Nanobody design review: a Gordonibacter AbiEii/AbiGii toxin family protein

The nanobody covers a largely helical surface, with adjoining loops, on a nucleotidyl transferase of the AbiEii/AbiGii toxin family from Gordonibacter sp. Several acidic side chains lie there beside a hydrophobic patch and an arginine. All structures and binding effects described here are computed, and none is measured.

Target sequence: GLPSSYEDIVLFTKTLEEILADKLEAFACSTHIRYRDIWDMQWLMRRPTIDLEEACVLRMRKEIDYNETKTFAKGVLRLRKELPQIIEGEEFTRQMKRFLPLDQFDRTIGRAPFRAALIENMRELYERCTASF

Starting binder: QVQLVESGGALVQPGGSLRLSCAASGRTVSDGNFRWYRQAPGKEREWVAYILGRDGLTLYEDSVKGRFTISRDDARNTVYLQMNSLKPEDTAVYYCAARYKGDEYIADYWGQGTQVTVSS

Numbering is sequential along each chain and follows no antibody scheme. Each variant is made from the baseline, the best design so far, and compared with it.

1. R35W, L57I and L59P change binder residues that respectively form a salt bridge with target E53, lie against target R61, and cover target V57 and M60. If they are introduced, binding is predicted to weaken greatly. No reliable binding geometry emerges. The lost charge pair or proline's distortion of the CDR2 strand could be responsible, but the effects cannot be separated.

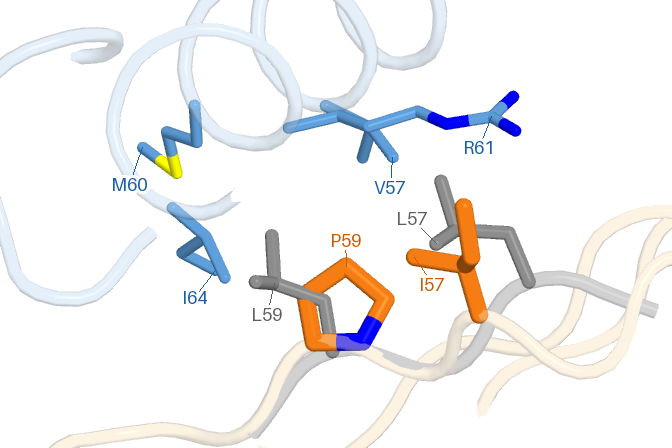
L59P and L57I near target V57, M60, R61 and I64, with old side chains gray, new ones orange and target residues blue. Dashes in these pictures mark polar contacts in a single prediction; the text goes by what most predictions agree on, which may be fewer bonds.

2. D55R reverses a CDR2 charge paired with target R61, while G102S alters a CDR3 residue that grazes target T49. Given both, the model expects sharply diminished binding. It cannot place the binder with confidence, perhaps because a long, positive side chain fits poorly beside target R61.

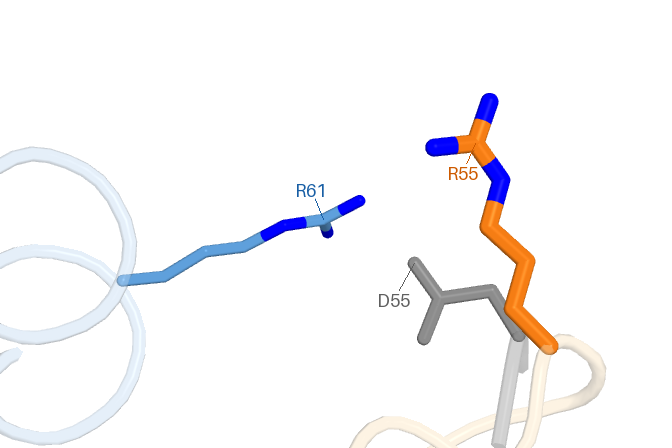
D55R beside target R61.

3. I106W enlarges a CDR3 residue that brushes the target loop from P48 to D51. In this binder, it greatly reduces predicted binding. The complex becomes uncertain, suggesting that there is too little room for an indole ring against this loop.

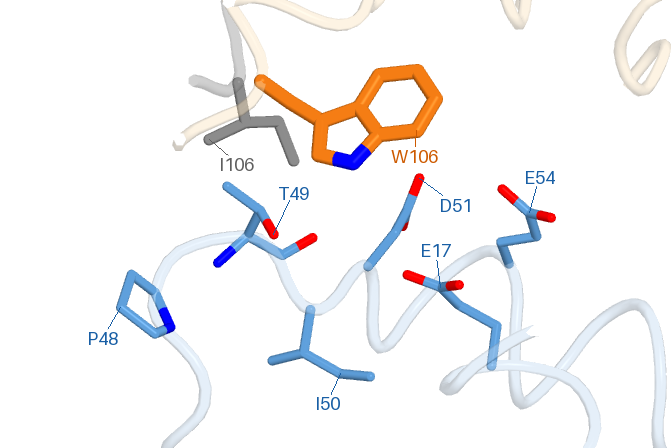
I106W with target E17, P48 to D51, and E54.

4. R35T replaces the CDR1 arginine paired with target E53. If this mutation is introduced alone, binding is expected to weaken severely. No convincing complex forms in the model. Like tryptophan, threonine is uncharged, so the position probably needs a positive group that reaches the glutamate.

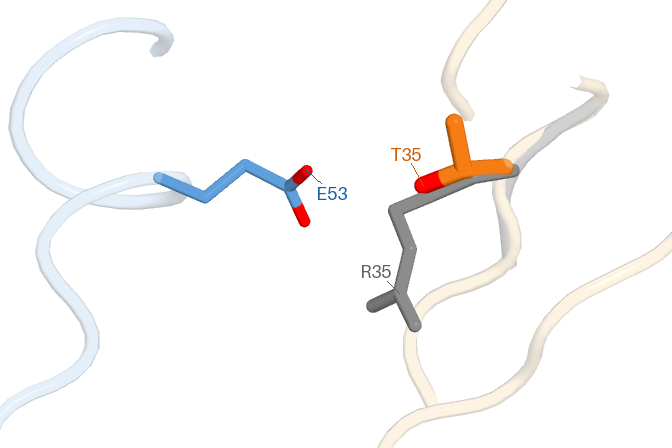
R35T beside target E53.

5. D55Y puts an aromatic ring in place of the aspartate paired with target R61. Given this mutation, the model expects much diminished binding. The binder's placement is unreliable. Together with the arginine variant, this suggests that large side chains suit position 55 poorly, though it does not show that the salt bridge is needed.

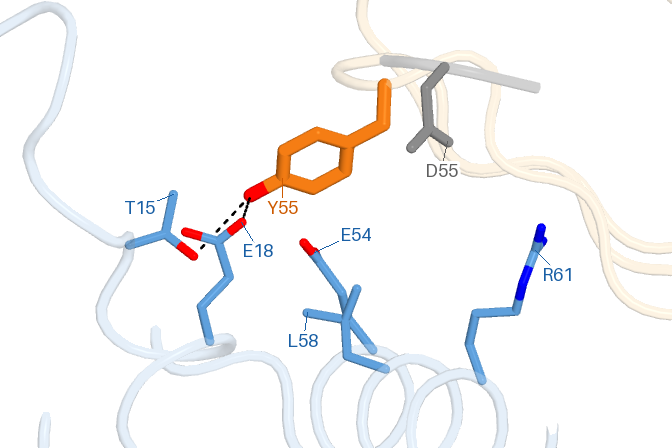
D55Y among target T15, E18, E54, L58 and R61.

6. Y105G removes a CDR3 ring that only skims target T49. In this binder, it boosts predicted binding and enters the baseline. The glycine makes just faint contact with target P48 and T49, so the benefit may come from reduced crowding or a freer backbone.

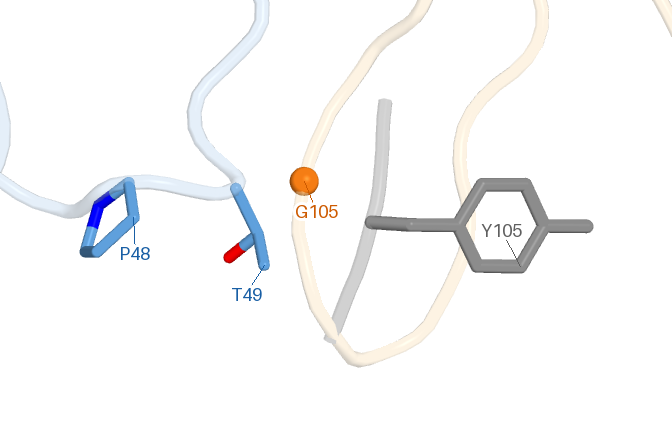
Y105G near target P48 and T49.

7. D55G and A107E change two binder residues with no stable target contact in this baseline, where D55 no longer holds its salt bridge. If both are introduced, binding is predicted to improve, and both are carried forward. Neither new residue engages the target steadily. Elsewhere, binder R54 gains contact with target T15 and binder W47 loses contact with target S132. Glycine may let CDR2 settle differently, but neither mutation is tested alone.

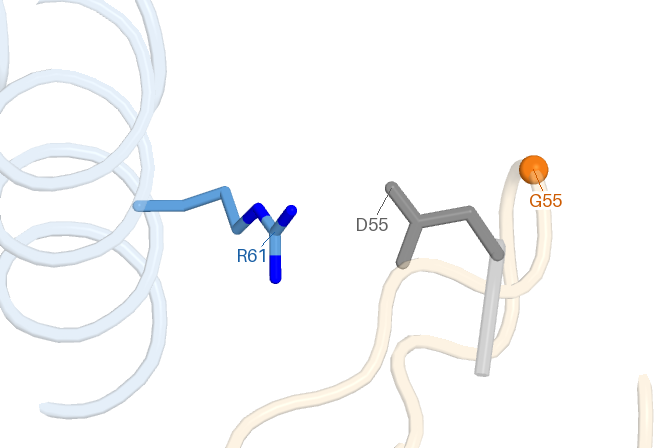
D55G beside target R61.

8. R99N replaces the CDR3 arginine that forms salt bridges with target D51 and E53. Given this mutation, the model expects far weaker binding. The asparagine touches target E53 without either bridge, and the binder shifts. Binder N33 and T58 lose hydrogen bonds to target E54 and R61, and binder R35 approaches the like-charged target R128. New contacts from binder W47 and K101 do not compensate, suggesting that R99 anchors the orientation.

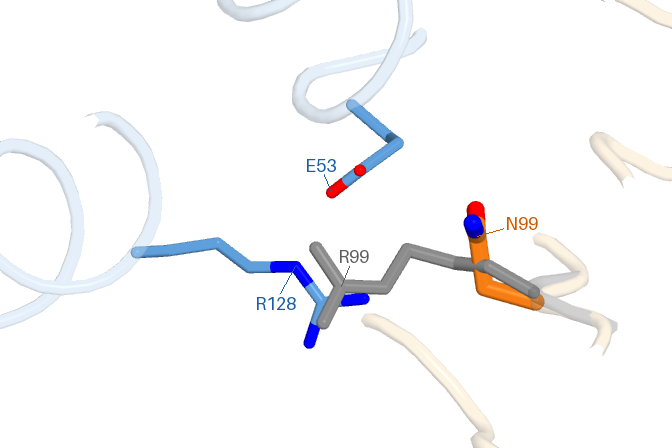
R99N with target E53 and R128.

9. G105S adds a small side chain where the binder lightly touches target P48 and T49. Here the mutation reduces predicted binding, so glycine stays. Serine makes the same faint contacts, while binder R54 loses its packing against target T15. Since glycine outperforms both serine and tyrosine, backbone freedom may be what matters.

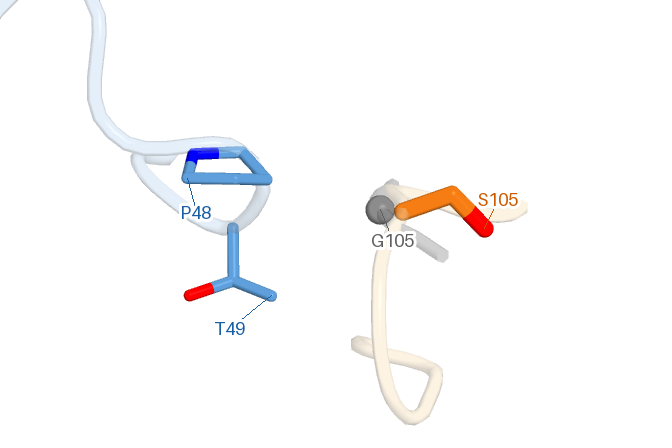
G105S near target P48 and T49.

10. L57V shortens the binder residue resting on target R61, and G102I enlarges one grazing target T49. If both are introduced, binding is expected to improve, and the pair joins the baseline. Each position keeps its contact, while binder K101 and I106 stop packing against target T49 and D51 respectively. These contacts do not explain the gain.

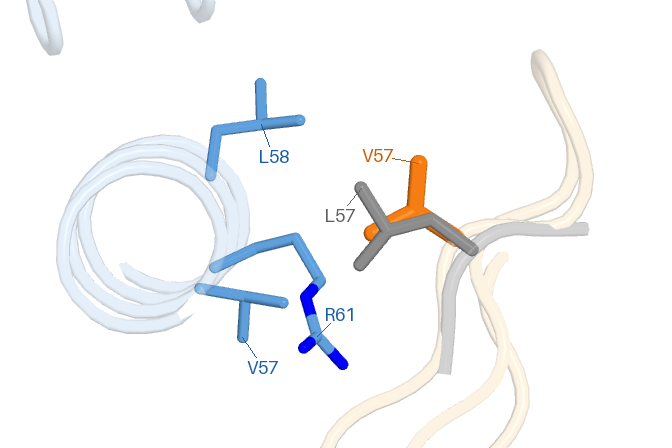
Binder L57V with target V57, L58 and R61.

11. L52N, R99H and G105K alter the binder's leucine against target E54, V57 and L58, its arginine bridging target D51 and E53, and its glycine near target P48 and T49. Given all three, the model expects severely diminished binding. It finds no dependable arrangement. Earlier variants cast suspicion on the changes at 99 and 105, and lost hydrophobic packing at 52 may add to the cost.

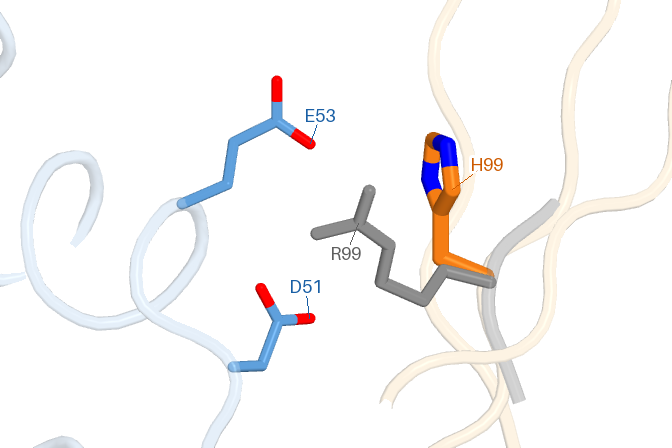
R99H beside target D51 and E53.

12. N33S shortens a CDR1 residue hydrogen-bonded to target D51 and E54, while V57I enlarges the binder valine against target R61. In this binder, the pair greatly reduces predicted binding. Isoleucine keeps the contact, but serine loses both hydrogen bonds and scarcely reaches target D51. Binder Y50 and L52 also lose packing against target E53 and V57 respectively. The missing amide is the likelier cause, though it is not isolated.

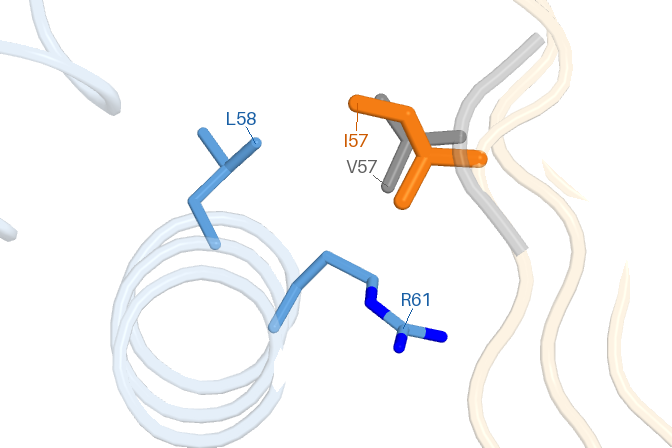
Binder V57I with target L58 and R61.

13. R54N replaces a CDR2 arginine that hydrogen-bonds to the target T13 backbone and lies against target T15. It comes with R99G, at the bridge to target D51 and E53, and G105F, beside target P48 and T49. If these are introduced, binding is predicted to weaken drastically. No trustworthy complex results, plausibly because two positive charges are withdrawn from an acidic surface and bulk returns to position 105.

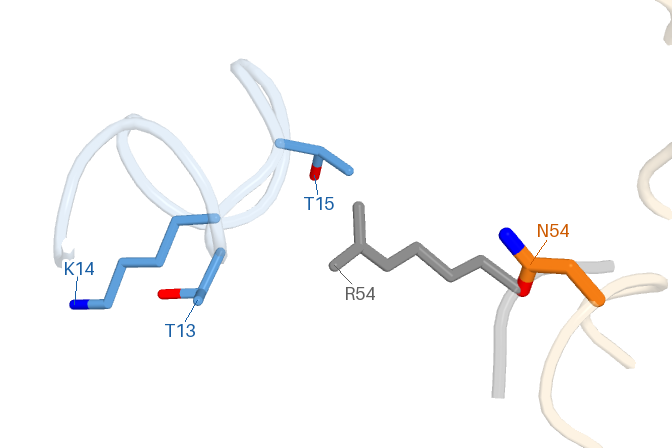
R54N near target T13, K14 and T15.

14. T28P and G53A change binder residues without lasting target contacts, and I106L reshapes one that rests on target T49. Given these mutations, the model expects improved binding, and all three enter the baseline. Leucine reaches both target T49 and D51, while binder Y50 loses packing against target E53. Leucine's branching may fit the target loop better, or proline and alanine may steady their own loops.

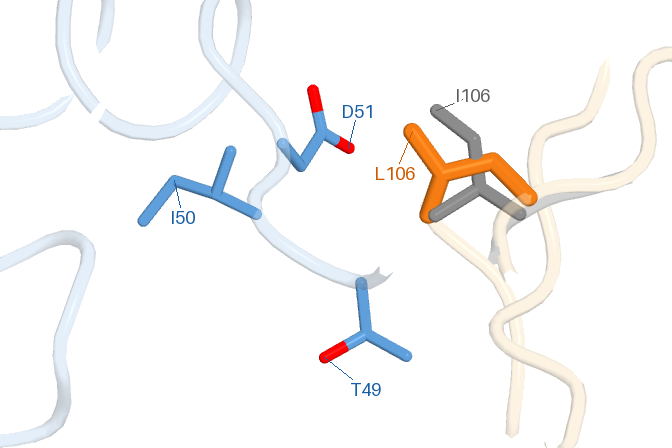
I106L with target T49, I50 and D51.

15. L52F and L59I replace two CDR2 leucines, the first against target E54, V57 and L58, the second against target V57 and M60. In this binder, they sharply reduce predicted binding. Those contacts persist, isoleucine also reaches target R61 and I64, and binder Y37 and Y50 gain contacts with target E53. However, binder N33 loses its hydrogen bond to target D51, and binder W47 leaves target S132. The new shapes may unsettle neighboring interactions, but the contacts do not clearly explain so large a drop.

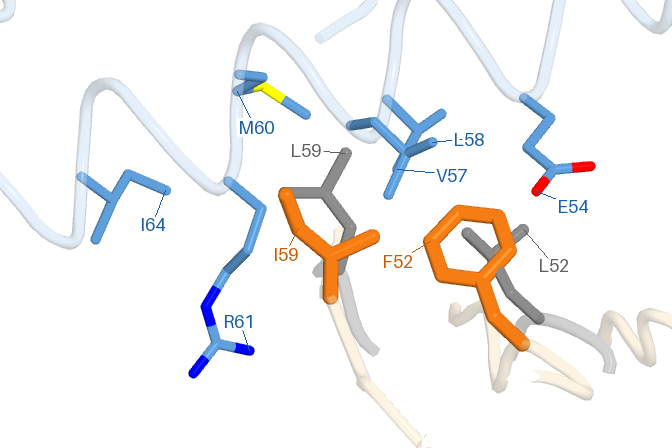
L59I and L52F with target E54, V57, L58, M60, R61 and I64.

The best design is variant 14, which carries T28P, G53A, D55G, L57V, G102I, Y105G, I106L and A107E. It is predicted to bind far better than the starting binder, and its interface is modelled with confidence.

Final binder: QVQLVESGGALVQPGGSLRLSCAASGRPVSDGNFRWYRQAPGKEREWVAYILARGGVTLYEDSVKGRFTISRDDARNTVYLQMNSLKPEDTAVYYCAARYKIDEGLEDYWGQGTQVTVSS

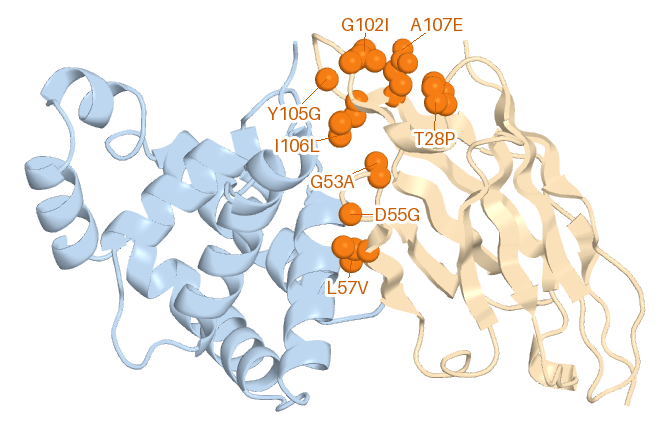
The final complex, with the target pale blue, the binder pale orange and side chains that differ from the start as orange spheres.

The predictions favor a binder that meets the target's acidic residues with positive charges and hydrogen-bond donors. The clearest cases are binder R35, paired with target E53, and binder R99, paired with target D51 and E53. Binder N33 bonds to target D51 and E54, and binder R54 and K101 pair with target E18 and E17 respectively, although none of these three is tested alone.

Beside this polar network, the favored design uses medium-sized aliphatic side chains. Binder L52, V57 and L59 cover the target helix from E54 to R61, and binder L106 lies against target T49 and D51. Binder W47 and Y50, never varied, supply aromatic packing against target F133. Glycine is preferred at binder position 105 and accepted at 55. The predictions argue against removing the binder's arginines at 35 or 99, placing large side chains at 55, 105 or 106, or assuming that extra contacts at 52 and 59 mean a better fit.